Target, bacterial dTDP-glucose 4,6-dehydratase: MLITRSSNNYGPYQYPEKIIPLFITNAVDDQPLPVYGDGRNVRDWLYVDDNCAGIDLVLREGAPGHVYNVGGGNDVQNLDVTRRILALLGKDERLIRFVTDRPGHDRRYAVDCAKLHGLGWAPRISFETGLERTVEWYVTHPEWWRPIKSGEWRAYYQRQYGDLA

Starting nanobody binder, numbered sequentially along the chain: EVQLQESGGGLVQAGGSLRLSCAASGSIAGINIAGWYRQAPGKQREVVAVILSNGVPYYVDSVKGRFTISRDNAKNTVYLQMNSLKPEDTAVYYCNVYLYRGGPYEEWGKGTLVTVSS

The predicted pose of the binder on its target:
Amino acid sequence: MLITRSSNNYGPYQYPEKIIPLFITNAVDDQPLPVYGDGRNVRDWLYVDDNCAGIDLVLREGAPGHVYNVGGGNDVQNLDVTRRILALLGKDERLIRFVTDRPGHDRRYAVDCAKLHGLGWAPRISFETGLERTVEWYVTHPEWWRPIKSGEWRAYYQRQYGDLA
Amino acid sequence: EVQLQESGGGLVQAGGSLRLSCAASGSIAGINIAGWYRQAPGKQREVVAVILSNGVPYYVDSVKGRFTISRDNAKNTVYLQMNSLKPEDTAVYYCNVYLYRGGPYEEWGKGTLVTVSS
């Protein structure tokens, strides 16, 4: 039996409750971008293509009974992610709204990828390139995310962020 | 109610140019995100270009460098300048807009045919 553990995935088709698609789609509609705390929390970001390549390699060459971590090596502050998204979209940083941090928001674990690196895997997509591709995808597919954000998702959004004026 | 009127399609030889226009009429507050899509016979409709309310454009790879999307907010009109046309650009081109009118209101044009002969 083989087990993989991935860091924070990002890319196309991610539900807009996740920070990257949430901020892209809010910025497109000139809505506030809710940043928890002071935005200095750090997450490792793993582009979806690199995640799939890592999983595929483990499936083909992994040792039975082993756990393989898959990480992007892209430790980025949430505020930096936010600013990069706004810059890519040509939107004003006045959209940023700092909100009270939530319990469990920082439950992501650091991952040590030495085993997977030993199989010859390394992430190939930089955060800069992956984020550019992700922004382009959401901007060119509003028919995918707009219906999601107009339904019961609004109740979820209100519970998580309250009224952002 | 809001209506979209596309124009500028037609027959052109490979290497030629066309300019598509999409004018929104009716009672509108303004265009948020707008785009051009195309559908070739037997294929699914695909995005060609999108333009944000602030004028930032996005293009599918197959048209980058050849097509330019633009907008005139005073006229509520979106344009697609299509240069260096190829036979594979042959399709019905549709305008799509999202409006600020009481929520995420979407509207589609009826389409304009572009035919590129070899």

Every structure and binding outcome here is a prediction from a modelled interface, not a measurement.

## Design 1

Does the Y58W variant weaken or strengthen the association of the binder with the target?

Prediction: Weakens it. In the binder's CDR2, Tyr58 hydrogen-bonds to the backbone of target Leu88 and lies against Leu89, Val135, Glu136 and Val139. Tryptophan loses the Leu88 bond and the Leu89 contact, suggesting that its larger ring fits less well. Binder Asn32 gains a hydrogen bond to target Asp29, but the starting sequence remains the baseline.

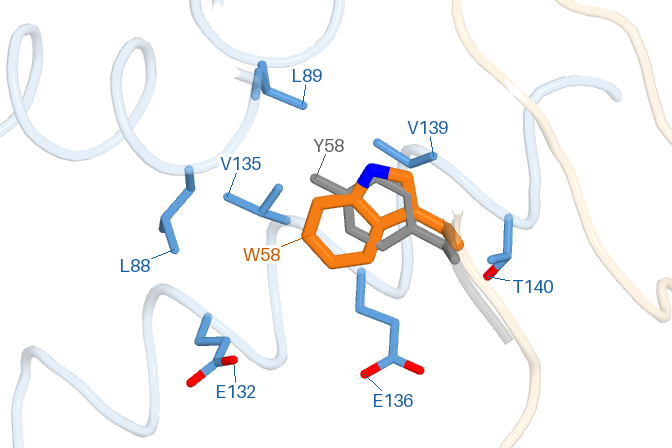
Y58W, with the old side chain gray, the new one orange, and target residues including Leu88, Leu89, Val135, Glu136 and Val139 blue. Each close-up shows one of several predicted models, with close polar atoms joined by dashes; the discussion ignores those that don't recur across predictions.

## Design 2

Does the L52P variant bind the target more tightly than the baseline?

Prediction: No; binding is much weaker. Leu52 in CDR2 makes hydrophobic contact with target Val28 and Leu89, and with proline no reliable binding arrangement emerges. Proline's shorter reach and constrained backbone could both contribute.

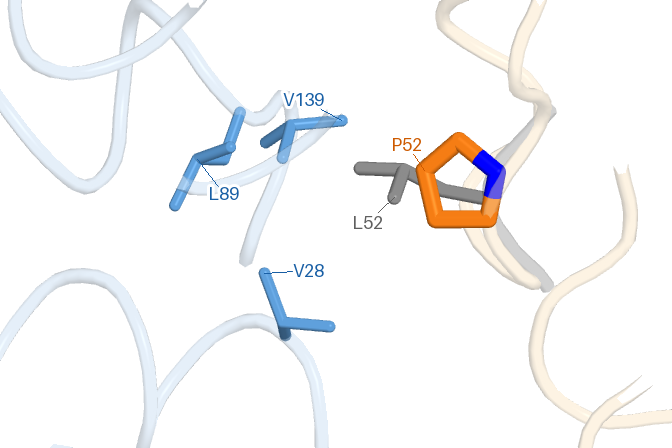
L52P overlaid on the baseline pose, beside target Val28, Leu89 and Val139.

## Design 3

What's the verdict on S53F+Y98P?

Prediction: Unfavourable, with far weaker binding. The substitutions remove the CDR2 hydroxyl that hydrogen-bonds to target Lys91 and the CDR3 ring that rests against target Pro142 and Arg146. The variant cannot be placed with confidence, and either change could be responsible.

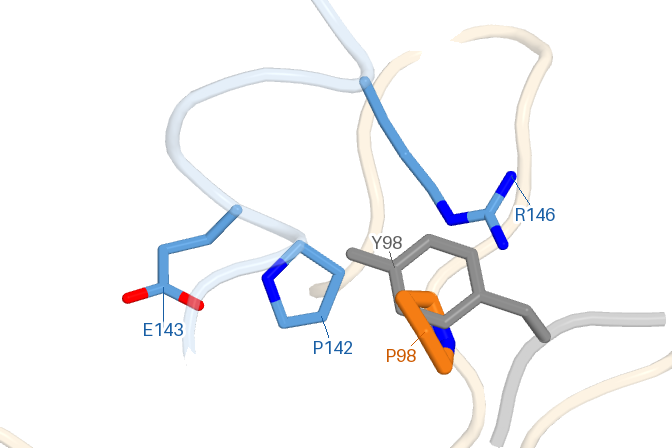
Y98P near target Pro142, Glu143 and Arg146.

## Design 4

Does N54E+V56I weaken or strengthen the association?

Prediction: Weakens it greatly. In CDR2, Asn54 hydrogen-bonds to the backbone of target Leu89 and Gly90, while binder Val56 only grazes that stretch. Glutamate cannot donate a side-chain hydrogen bond as asparagine can, which may matter, but the pose is uncertain and the substitutions' effects cannot be separated.

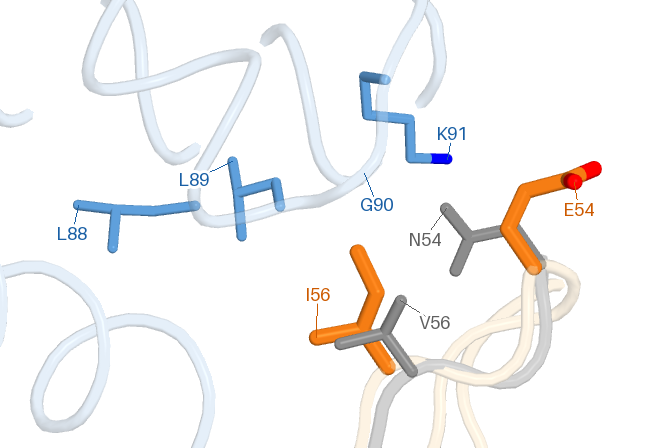
N54E+V56I overlaid on the baseline pose, along target Leu88, Leu89, Gly90 and Lys91.

## Design 5

Does the Y100K variant bind more tightly than the baseline?

Prediction: Yes, it binds more tightly. Neither tyrosine nor lysine at this CDR3 position touches the target consistently, so direct contacts do not explain the gain. Binder Asn32 picks up a hydrogen bond to target Asp29, although that also happens with Y58W. Y100K joins the baseline.

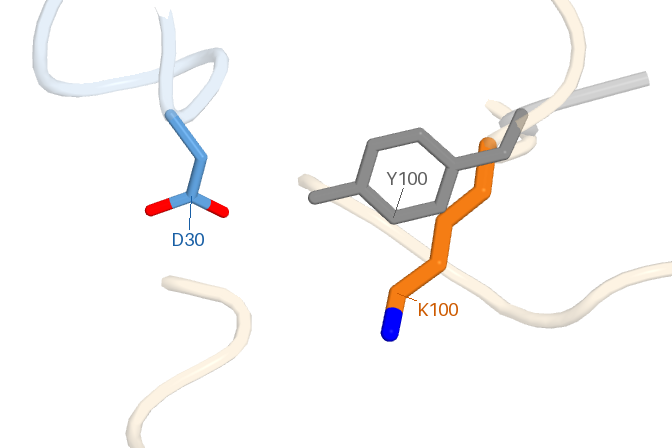
Y100K, shown with target Asp30.

## Design 6

What's the verdict on L52K?

Prediction: Strongly unfavourable for binding. Binder Leu52 now nestles against target Val28, Leu89 and Val139, and the lysine variant finds no dependable pose. Burying a charge among these nonpolar side chains is probably costly, and lysine, like proline, gives up leucine's fit.

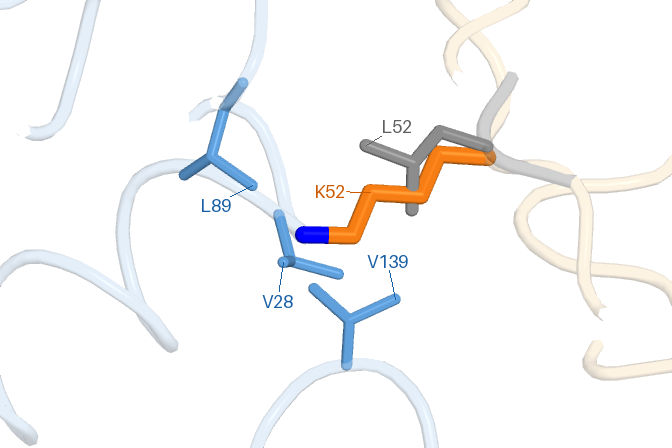
L52K superimposed on the baseline pose, among target Val28, Leu89 and Val139.

## Design 7

Does N32R+Y59H weaken or strengthen the binder's hold on the target?

Prediction: Weakens it sharply. In the baseline, Asn32 of CDR1 hydrogen-bonds to target Asp29, and Tyr59 of CDR2 just brushes target Glu136. The variant's placement is too uncertain to show which substitution does the damage.

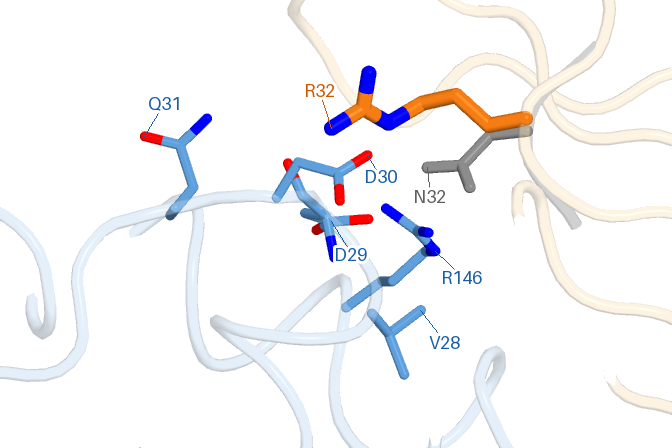
N32R overlaid on the baseline pose, near target Asp29, Asp30 and Arg146.

## Design 8

Does the Y58K variant bind more tightly than the baseline?

Prediction: No; binding is far weaker. Binder Tyr58 spreads its ring over target Val135, Glu136 and Val139 and bonds to the Leu88 backbone. Lysine might in principle pair with Glu136, but no convincing complex forms. A thin, charged chain seems a poor replacement for a flat ring here.

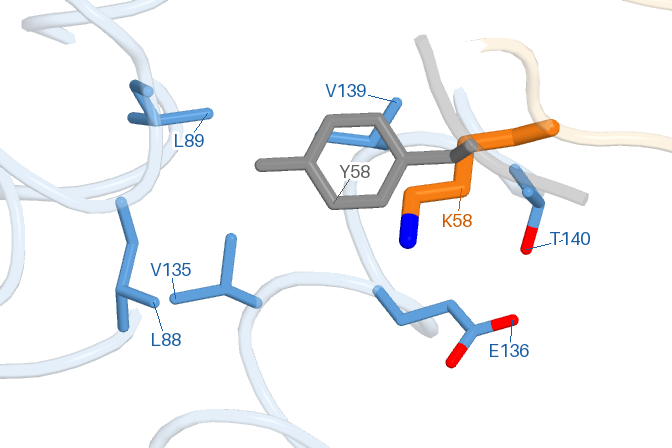
Y58K beside target Leu88, Val135, Glu136 and Val139.

## Design 9

What's the verdict on L52F+Y98S?

Prediction: Unfavourable, with a large loss of binding. Phenylalanine may crowd the space that binder Leu52 fills among target Val28, Leu89 and Val139. Serine is probably too small to cover target Pro142 and Arg146 as binder Tyr98 does. With both changed and no trustworthy pose, neither can be singled out.

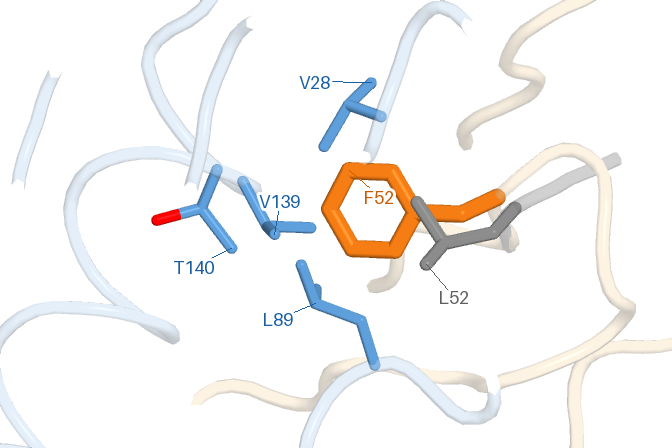
L52F superimposed on the baseline pose, against target Val28, Leu89 and Val139.

## Design 10

Does I33Q weaken or strengthen the association?

Prediction: Strengthens it greatly. Ile33 in CDR1 simply leans on target Val28. Glutamine instead hydrogen-bonds to the target's Val139 backbone and to Arg146, while lying against Pro142 and Arg146. Its amide can both donate and accept hydrogen bonds, and appears to satisfy polar groups that isoleucine cannot. The baseline now carries I33Q+Y100K.

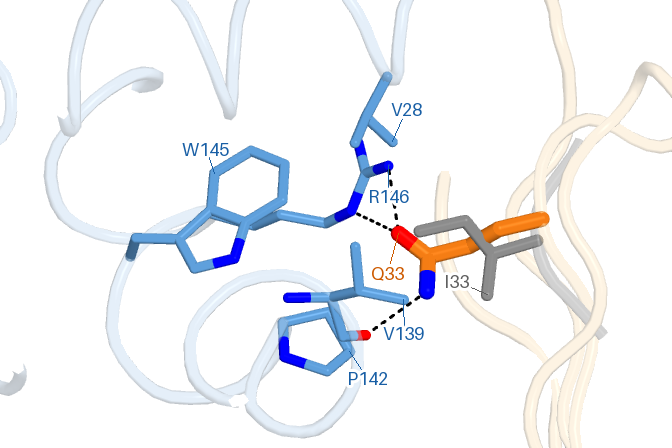
I33Q among target Val28, Val139, Pro142 and Arg146.

## Design 11

Does the Y98L variant bind more tightly than the baseline?

Prediction: No; binding is much weaker. Leucine is hydrophobic but lacks the broad face that binder Tyr98 presents to target Pro142 and Arg146, and the variant has no well-defined pose. This lone substitution suggests that the ring matters, consistent with the designs containing Y98P and Y98S.

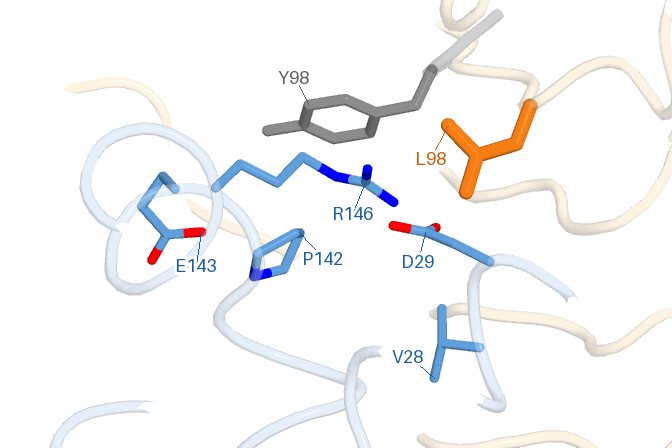
Y98L near target Pro142, Glu143 and Arg146.

## Design 12

What's the verdict on V56E?

Prediction: Unfavourable; binding drops steeply. Valine and glutamate at this CDR2 position both only skim target Leu88, Leu89 and Gly90. However, binder Leu52 loses contact with target Val139, and binder Tyr58 with target Val135. A charge at the rim of the hydrophobic patch may unsettle the neighbouring packing.

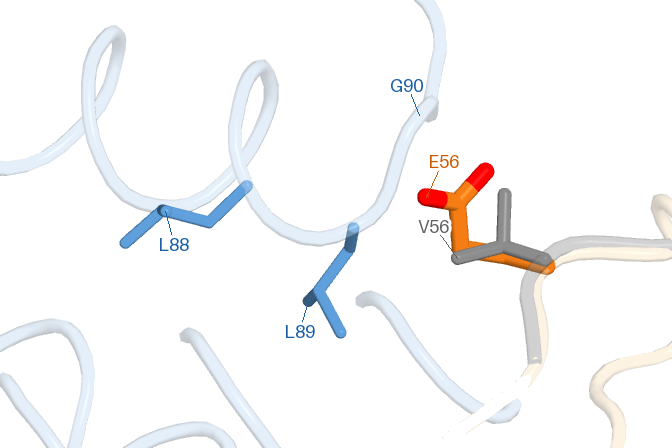
V56E beside target Leu88, Leu89 and Gly90.

## Design 13

Does N32Q+Y58R weaken or strengthen the association?

Prediction: Weakens it greatly. Binder Gln32 trades the hydrogen bond to target Asp29 for bonds to Asp30 and the Val28 backbone, while still touching Asp29. Binder Arg58 keeps the bond to target Leu88 and contact with Val139, but leaves Val135 and Glu136. Lost ring packing is a plausible cause, as with Y58K, though N32Q may contribute.

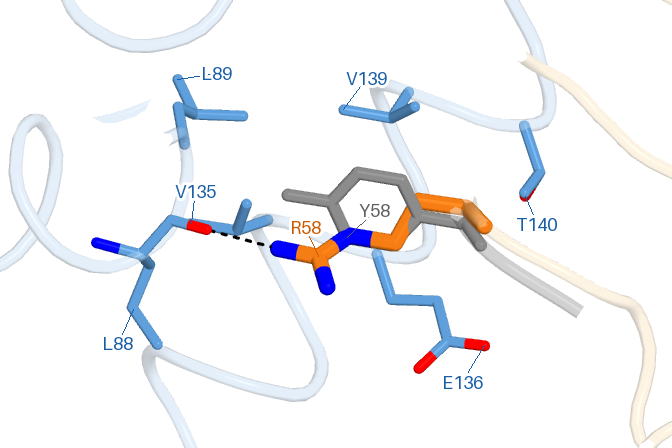
Y58R with target Leu88, Val135, Glu136 and Val139.

## Design 14

Does N32R alone make the binder hold more tightly than the baseline?

Prediction: No, binding is essentially unchanged. Binder Arg32 forms a salt bridge with target Asp29 in place of a hydrogen bond, but also approaches the positive target Arg146, so attraction and repulsion may cancel. This hints that Y59H or the pairing causes the loss in design 7, although the baseline differs. Asn32 stays.

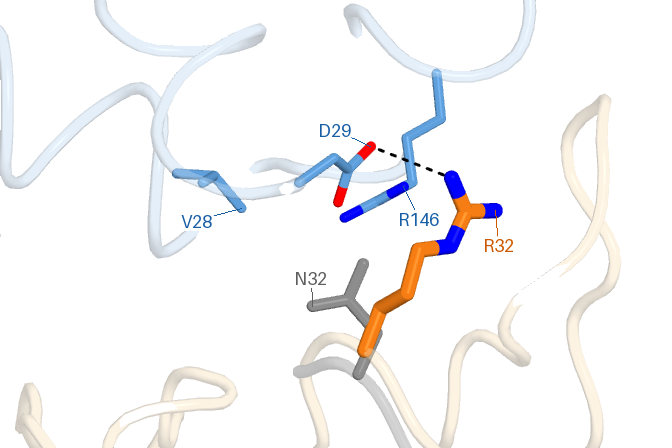
N32R with target Val28, Asp29 and Arg146.

## Design 15

What's the verdict on Y58F+P104A?

Prediction: Favourable; binding improves. Lacking a hydroxyl, binder Phe58 gives up the bond to target Leu88, yet keeps its packing with Val135, Glu136 and Val139 and adds Leu89. Binder Val56 also settles against that leucine. In CDR3, Ala104 lightly touches target Arg146 and Ser150, whereas proline has no lasting contact. Closer hydrophobic packing or a freer loop could explain the gain, and both substitutions enter the baseline.

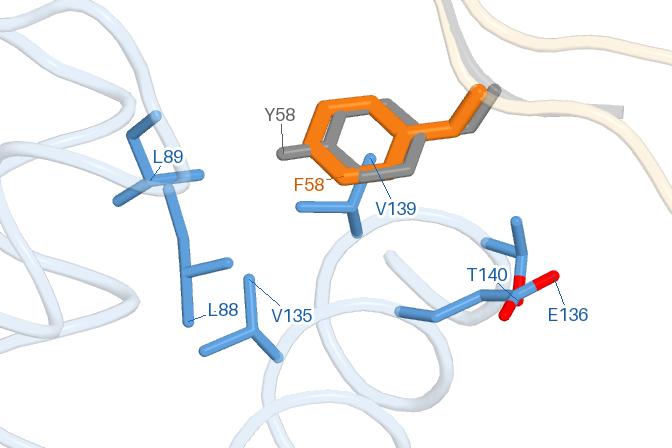
Y58F with target Leu88, Leu89, Val135, Glu136 and Val139.

## Design 16

Does N54E alone weaken or strengthen the association?

Prediction: Weakens it. Binder Glu54 gains a salt bridge with target Lys91, but loses asparagine's bonds to the Leu89 and Gly90 backbone and sits near the negative Asp30. Binder Gln33 also loses its packing against target Arg146. The new charge pair apparently does not cover these costs.

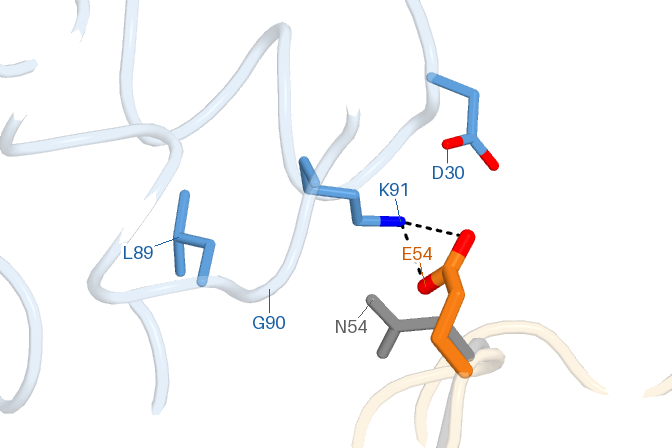
N54E among target Asp30, Leu89, Gly90 and Lys91.

## Design 17

Does G103N+A104S bind more tightly than the baseline?

Prediction: No, binding is about the same. In CDR3, the Gly103 backbone hydrogen-bonds to target Arg146, which asparagine only grazes. Binder Ser104 loses alanine's faint contact with target Arg146 and Ser150. These contacts seem to contribute little, and the baseline stands.

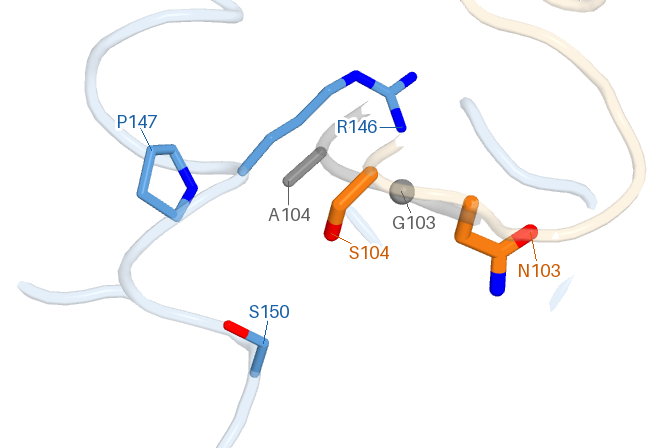
G103N+A104S near target Arg146, Pro147 and Ser150.

## Design 18

What's the verdict on Q33Y+F58I?

Prediction: Unfavourable, with far weaker binding. Binder Tyr33 keeps the backbone bond to target Val139 and lies against Val139 and Pro142, but no longer engages Arg146. Binder Ile58 reaches target Glu136 and Val139 while missing Leu89 and Val135. Elsewhere, binder Leu52 leaves target Val28, and binder Ser53 gains a hydrogen bond to target Asp30. Thinner hydrophobic packing and the lost Arg146 bond may both count.

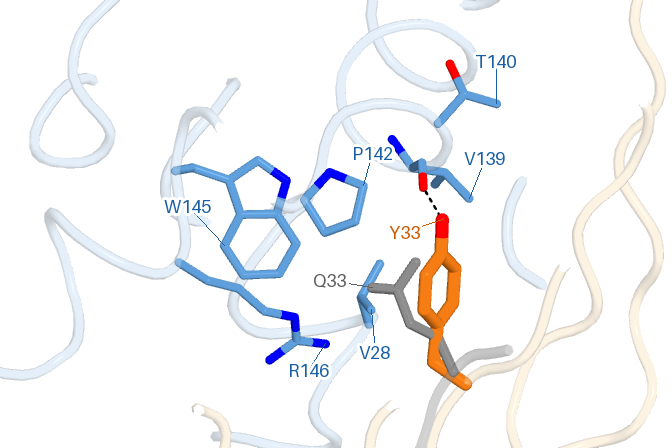
Q33Y among target Val28, Val139, Pro142 and Arg146.

## The final design

The design with the best predicted binding, far ahead of the start, is I33Q+Y58F+Y100K+P104A: EVQLQESGGGLVQAGGSLRLSCAASGSIAGINQAGWYRQAPGKQREVVAVILSNGVPFYVDSVKGRFTISRDNAKNTVYLQMNSLKPEDTAVYYCNVYLKRGGAYEEWGKGTLVTVSS

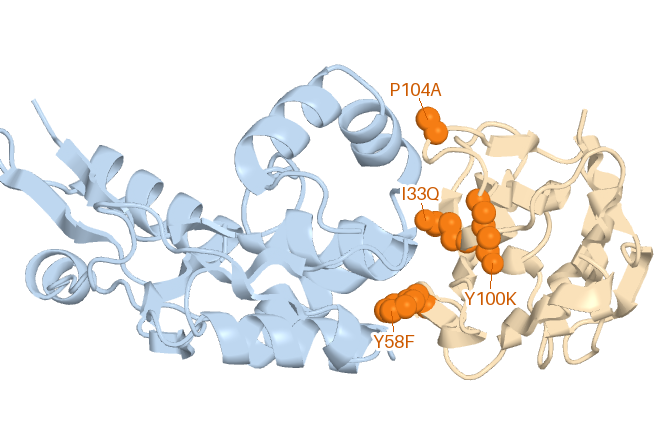
The whole final complex, with the target pale blue, the binder pale orange and the side chains changed by I33Q+Y58F+Y100K+P104A as orange spheres.

## What does this target want from a binder?

The predictions favour close hydrophobic cover over target Val28, Leu89, Val135, Val139 and Thr140. The binder supplies it with leucine at 52 and a phenylalanine or tyrosine ring at 58, supported by Val47, Val50 and Val56. A second ring, binder Tyr98, is favoured against target Pro142 and Arg146.

Around this patch, the predictions favour neutral amides on the binder: Gln33 for the target's Val139 backbone and Arg146, and Asn54 for its Leu89 and Gly90 backbone. At binder position 32, asparagine and arginine serve about equally. Binder Lys100 helps without a clear contact, while Ala104 is favoured only as tested, together with Phe58.

The predictions argue against charges at binder positions 52, 56 and 58, proline at 52, tryptophan at 58, and removing the ring at 58 or 98. They also give no reward for a new salt bridge at 32 or 54, where it displaces existing hydrogen bonding and brings like charges together.